Mutations in a minibinder against UPF0149 protein XCC3260

The target was UPF0149 protein XCC3260.

Target sequence: MDLPDVAAVQHESRQLDLASSAAELHGGLCGWLSGGGADSADWLARILADTAQVAPAQGGALDQMRQATVAQLEDRDFAFELLLTEDGAPLPARTDALFDWCRAFLGGFGLAAQQRPALSEEGEEALQDLARLAQASSDDFDTAEEDDTALAEIEEFVRVAVLLLHGDCVMGPRFRQRLN

Starting binder sequence: SLFRIFKLLNSYFKNNPGDISIDGAQKLFERLLVLFIIRLERAGDEEKEELEEMYEEFEESFEEFIEELKELKEQ

A model of the two together, with the target as the first chain:
Amino acid sequence: MDLPDVAAVQHESRQLDLASSAAELHGGLCGWLSGGGADSADWLARILADTAQVAPAQGGALDQMRQATVAQLEDRDFAFELLLTEDGAPLPARTDALFDWCRAFLGGFGLAAQQRPALSEEGEEALQDLARLAQASSDDFDTAEEDDTALAEIEEFVRVAVLLLHGDCVMGPRFRQRLN
Amino acid sequence: SLFRIFKLLNSYFKNNPGDISIDGAQKLFERLLVLFIIRLERAGDEEKEELEEMYEEFEESFEEFIEELKELKEQ
Repeated sequence: MDLPDVAAVQHESRQLDLASSAAELHGGLCGWLSGGGADSADWLARILADTAQVAPAQGGALDQMRQATVAQLEDRDFAFELLLTEDGAPLPARTDALFDWCRAFLGGFGLAAQQRPALSEEGEEALQDLARLAQASSDDFDTAEEDDTALAEIEEFVRVAVLLLHGDCVMGPRFRQRLN
Repeated sequence: SLFRIFKLLNSYFKNNPGDISIDGAQKLFERLLVLFIIRLERAGDEEKEELEEMYEEFEESFEEFIEELKELKEQ
């Protein structure tokens, strides 16, 4: 199942008067789900920590993003993708979107993982690395050519880190329960 | 770094053996290979040697993991 267009997500965010970018909304959703948060209609209120937040319209872009994200995180062919920027965005914008994504992810993950999950050693390290990315800025990059390669590696690191954390908190415990 | 990504993949595979297909694991490794090739094309001579050694270690570890998965799924 494919993610909705960034523009569609950003449009619905404006309709709801949210300050969040598509990257921040997707990052927060992924953090919530990876930390064991429920796949429910109130996910937006949960990641914004705002009980008055209206749920996304059924069948709208935010609802499609939720459904696609759940399917992608559980996909055994590992189709999980980050929702970041529109195609052709300049490198500084893509880089900042990735860091904003990481920041929102940590927020959602922390809200969902109120009880400390038993993370693997690498999962703990992955969280620390995501925290460093969340504090970063595109201003920290020196040259554009090296930045494209570095960004691709960072994107893949984030993608795999999220799969690991989701595995630690959700898929691993689910699998162990089924062996009984 | 590329080594860090491989370390995470290896941990993911160890922690989730019942959920991973052999094809899925190969697809994850192939994505890492693409990043390695891109990095290698831009590397200087000393960095190239380090990257090639790192890749050989990854490939050996991945082949061992695939054999473990095959053994588990045959049971």

All structures and binding outcomes described here were predicted by computation, and none came from measurement.

1. The first design carried K14N/N16Y. Binder K14, in helix 1, had no stable target contact, while N16, in the following loop, lay against target G167 and hydrogen-bonded to the G172 backbone. The calculation strongly favored the pair, which became the current lead. Y16 rested on target G167 and G172 and hydrogen-bonded to the G167 and D168 backbones and the D168 side chain. N14 made no lasting contact, so the ring lying over the glycines was the likelier contributor, although neither mutation was tested alone.

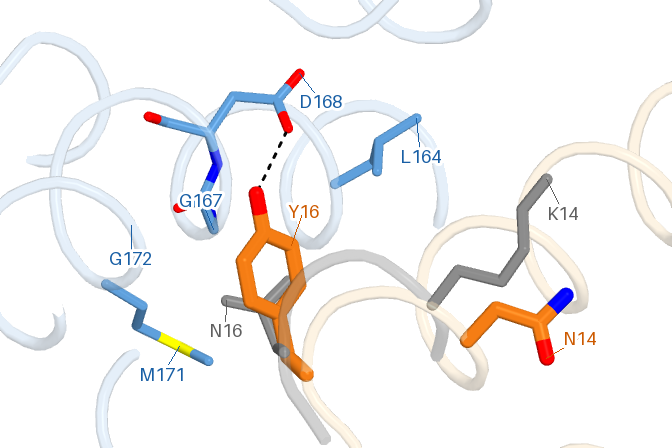
K14N/N16Y near target G167, D168 and G172, with old side chains in gray, new ones in orange and target residues in blue. In every panel, a dashed line is a polar contact in that particular model; the description keeps to bonds found in a majority of the models.

2. R4V replaced a helix 1 arginine that touched target F157 and formed a salt bridge with D129, close to the positively charged R132. The design outperformed the current lead in silico and was carried forward. V4 kept only the F157 contact, suggesting that a compact nonpolar group served this site without needing the salt bridge.

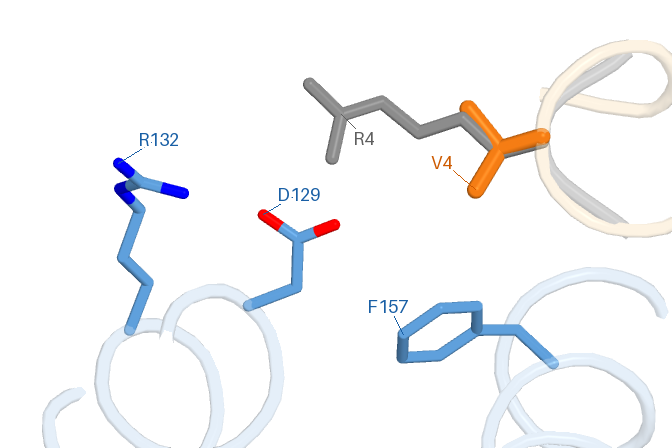
R4V with target D129, R132 and F157.

3. D19F changed a binder loop residue that lay against target R76. A stronger binder was predicted, and the mutation was kept. F19 contacted target M171 and F175 instead, and this hydrophobic packing probably outweighed the loss of hydrogen bonds from binder Y12 to target R76 and from binder Y16 to target G167.

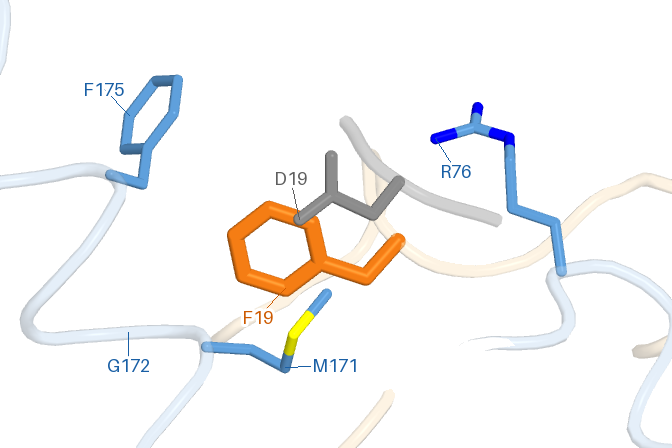
D19F with target R76, M171 and F175.

4. I20R/D23E altered binder I20, a loop residue that grazed target R76, and D23, a helix 2 residue near the like-charged target D77. The pair was heavily disfavored by the calculation and was dropped. R20 hydrogen-bonded to the target backbone at L73 and D75 and touched E74, R76 and F78, while E23 made no stable contact. Binder S21 lost its packing and a hydrogen bond with target R76, so the long arginine may have disrupted the loop's fit despite adding contacts.

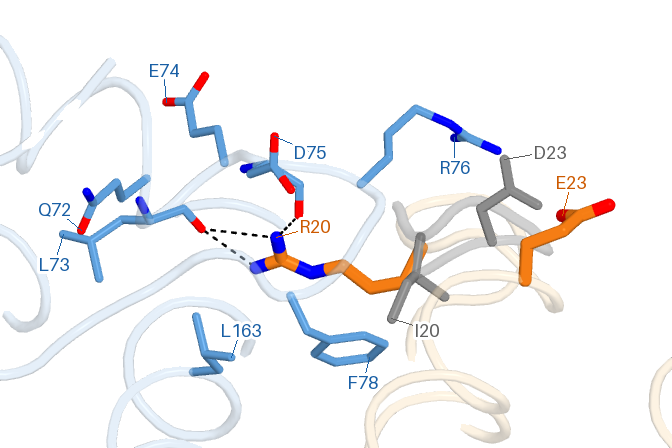
I20R/D23E with target L73, E74, D75, R76 and F78.

5. In Y16H/L35G, the binder's loop tyrosine had contacted target G167, D168 and G172, and its helix 2 leucine had contacted target A152, E153 and E156. This design underperformed the current lead by a wide margin in silico and was discarded. No reliable binding geometry emerged, so contacts could not explain the result. Glycine removes side-chain packing and tends to destabilize helices, and histidine offers a smaller ring, so either could have contributed.

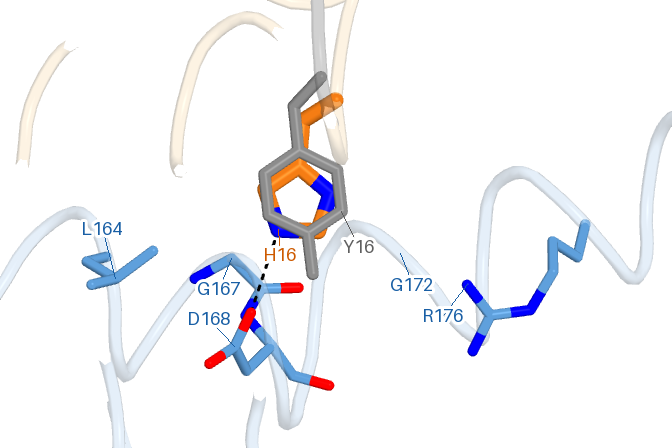
Y16H with target G167, D168 and G172.

6. V4R restored the starting arginine in place of a valine that touched target F157. The reversal was expected to be a weaker binder, and valine stayed. R4 retained the F157 contact and formed salt bridges with target E125 and D129. In this setting, the ion pairs may not have repaid the cost of desolvating and ordering a flexible side chain.

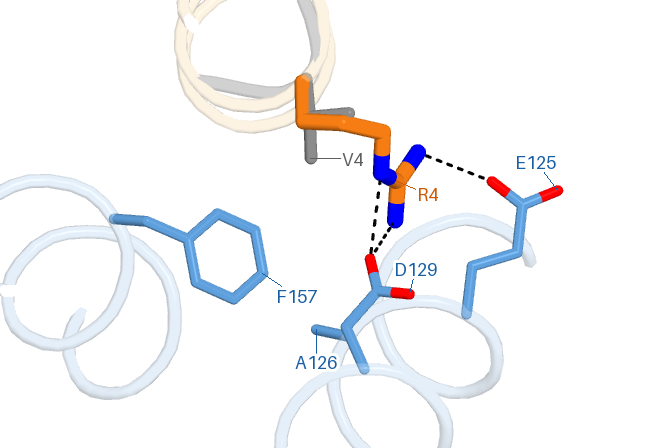
V4R with target E125, D129 and F157.

7. I5T/G18Q/L28E spanned helix 1, the loop and helix 2. Binder I5 had touched target E156 and F157, the G18 backbone had hydrogen-bonded to target R76, and L28 had rested on target F78. The calculation favored the combination, making it the current lead. All of those contacts persisted, while T5 also reached target V160, Q18 reached target F175, and E28 formed a salt bridge with target R159 despite the nearby E156. Binder Y12 and F13 also gained contact with target F78. The benefit could not be assigned to any one mutation.

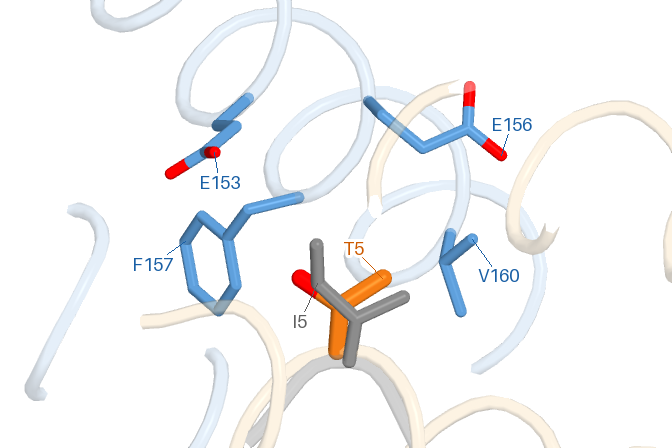
I5T with target E156, F157 and V160.

8. S11A removed the hydroxyl from a helix 1 serine that hydrogen-bonded to target E122 and touched both E122 and L164. Predicted binding was essentially unchanged, and serine was retained. A11 preserved both packing contacts, which suggested that the hydrogen bond added little.

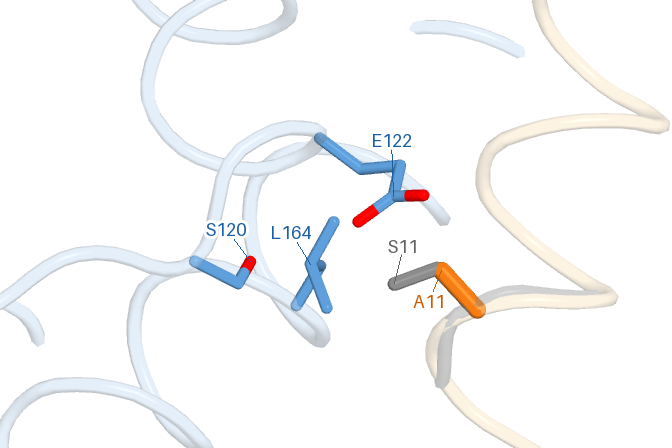
S11A with target S120, E122 and L164.

9. N15Q lengthened a helix 1 side chain that only brushed target S120. The calculation showed no clear preference, so the current lead stood. Q15 hydrogen-bonded to S120, but such a bond may merely replace one made with water.

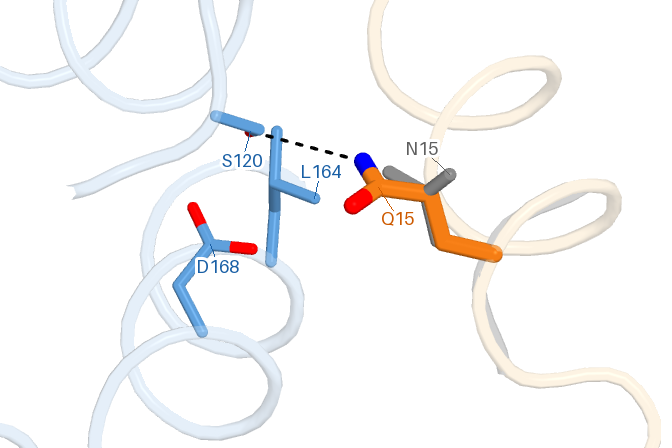
N15Q with target S120, L164 and D168.

10. E28R reversed the charge of a helix 2 residue that touched target F78 and paired with R159 near E156. It underperformed in silico and was not kept. R28 still touched F78 but now paired with E156 and lay near the like-charged R159. Because binder R31 already engaged target E156, an acid at position 28 probably complemented this mixed-charge patch better than another arginine.

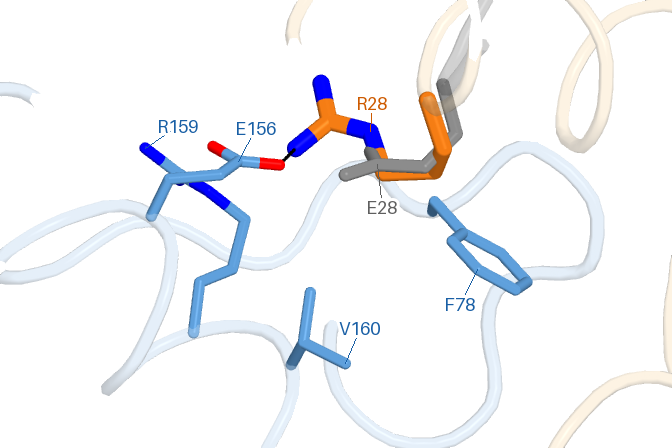
E28R with target F78, E156 and R159.

11. The next design carried L9T/Y12F/E71K. In helix 1, L9 had contacted target F78 and V160, and Y12 had contacted target F78, L163 and L164; E71, in helix 3, had no regular target partner. The calculation disfavored the set, and it was dropped. F12 kept the tyrosine's contacts and K71 gained none, whereas T9 left F78 and only grazed V160. Binder T5 and S11 also lost some packing. Reduced hydrophobic contact at position 9 was a plausible cause, though it was not isolated.

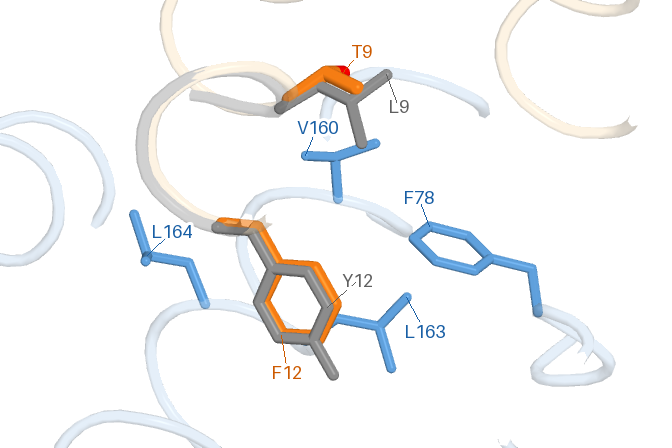
L9T/Y12F with target F78, V160, L163 and L164.

12. T5I/L8A/Y16K involved helix 1 and the loop. Binder T5 had touched target E156, F157 and V160; L8 had sat among target E122, A126, F157, A161 and L164; and Y16 had engaged target G167, D168 and G172. A much weaker binder was predicted, leaving the current lead in place. The design could not be placed on the target with confidence. Since isoleucine had been tolerated at position 5 earlier, loss of the leucine's bulk, the tyrosine ring or both seemed the likelier explanation.

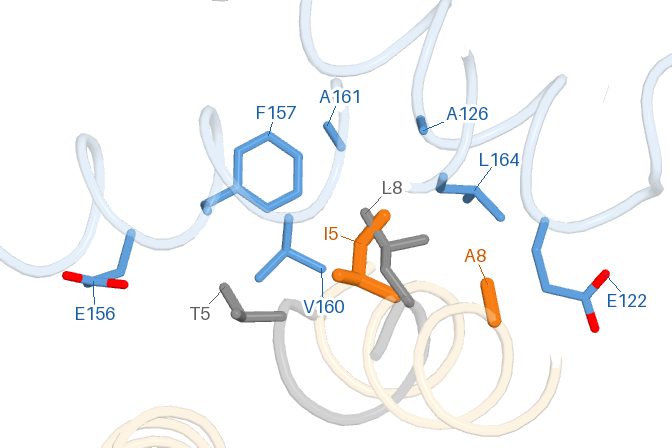
T5I/L8A with target A126, E156, F157, V160, A161 and L164.

13. I38E put an acid at a helix 2 position that leaned on target T149. The design performed about as well as the current lead in silico and was not adopted. E38 scarcely reached T149, implying that this contact mattered little.

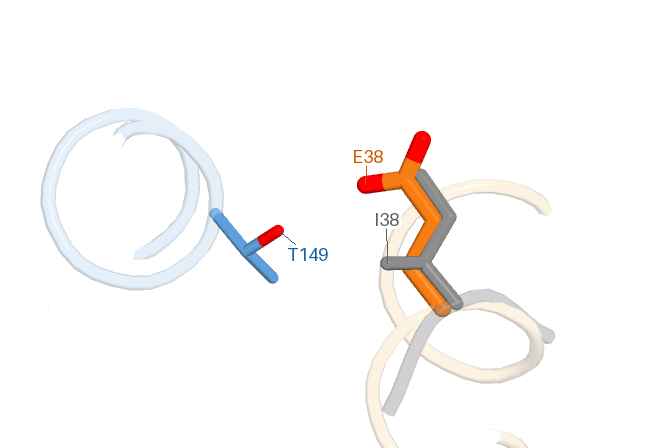
I38E with target T149.

14. Y12Q replaced the helix 1 ring that lay against target F78, L163 and L164. The mutation was disfavored by the calculation, and tyrosine remained. Q12 kept both leucine contacts and hydrogen-bonded to the target V160 backbone, but no longer touched F78. Binder Q18 and S21 also lost hydrogen bonds to the target loop at R76 and D77. The ring may therefore have both covered F78 and helped seat the binder loop.

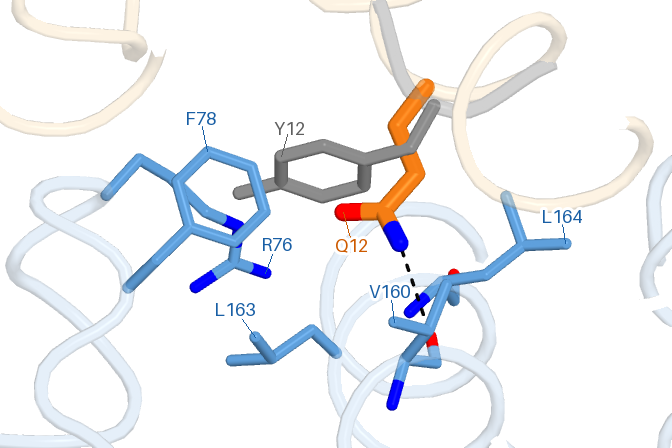
Y12Q with target F78, V160, L163 and L164.

15. V4R/S11A/R42K combined two earlier mutations with one in helix 2. Binder V4 had touched target F157, S11 had contacted target E122 and L164, and R42 had formed a salt bridge with target D147. Expected binding stayed about level, and none of the mutations was carried forward. R4 touched F157 and paired with target D129 near R132, A11 kept its packing, and K42 hydrogen-bonded to target T149. The contacts did not explain why the earlier V4R penalty was absent; the accompanying mutations or the changed lead may have offset it.

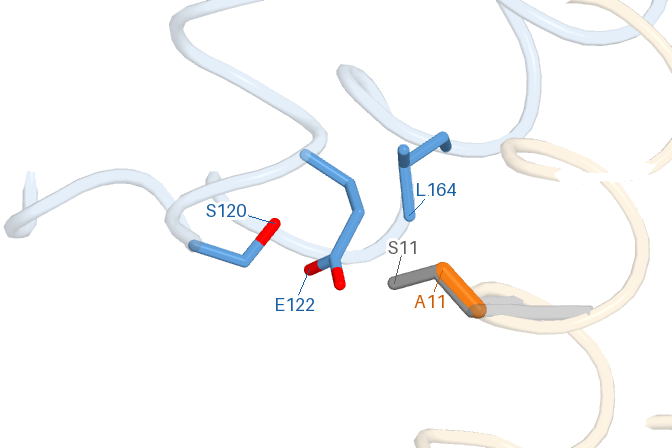
S11A beside target S120, E122 and L164.

16. E67K reversed a helix 3 charge that had no persistent target contact. The calculation was indifferent to the change, and the current lead was retained. K67 also lacked a target partner, consistent with a position outside the interface.

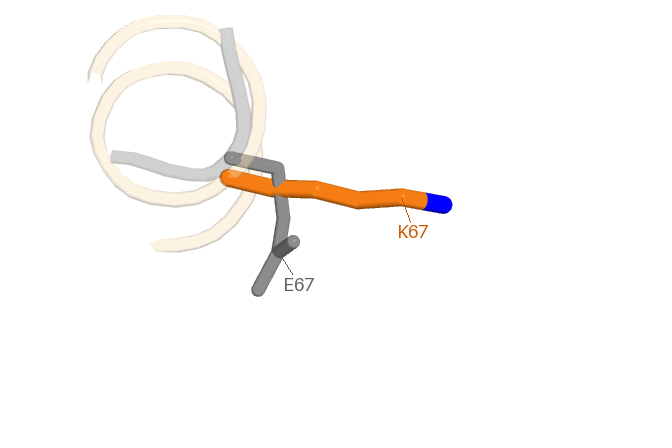
E67K, with no target residue close enough to be drawn.

Design 7 was the best overall. It carried R4V/I5T/K14N/N16Y/G18Q/D19F/L28E, had a confidently predicted interface and far outperformed the starting binder in silico.

Final binder sequence: SLFVTFKLLNSYFNNYPQFISIDGAQKEFERLLVLFIIRLERAGDEEKEELEEMYEEFEESFEEFIEELKELKEQ

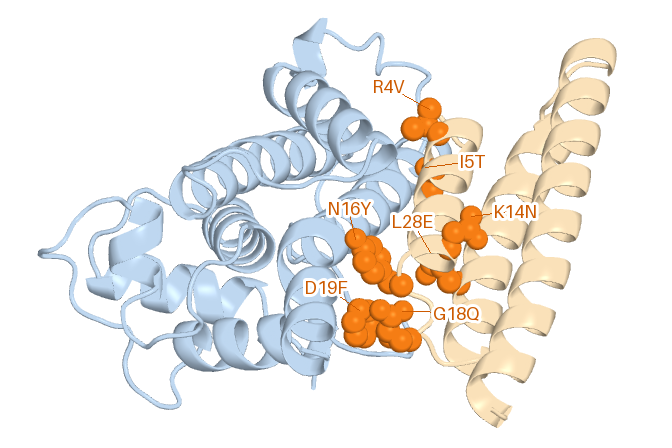
The final complex, with the target in pale blue, the binder in pale orange and side chains that differ from the start as orange spheres.

Overall, the predictions favored a hydrophobic face on binder helix 1, with leucines at 8 and 9 and an aromatic ring at 12 covering target F78, F157, V160, L163 and L164. Valine was preferred to arginine at binder position 4 when changed alone. In the binder loop, the favored designs had tyrosine at 16 against target G167, D168 and G172, and phenylalanine at 19 against target M171 and F175. In helix 2, they had an acid at 28 facing target R159, with R31, L35 and R39 along target E153 and E156. Binder positions 11, 15, 38 and 67 tolerated the substitutions tried. The calculations argued against glutamine at 12 and arginine at 28 and, on the evidence of combined mutations only, against shrinking L8, L9 or L35, replacing Y16 or placing arginine at 20. Extra hydrogen bonds or salt bridges did not reliably improve predicted binding.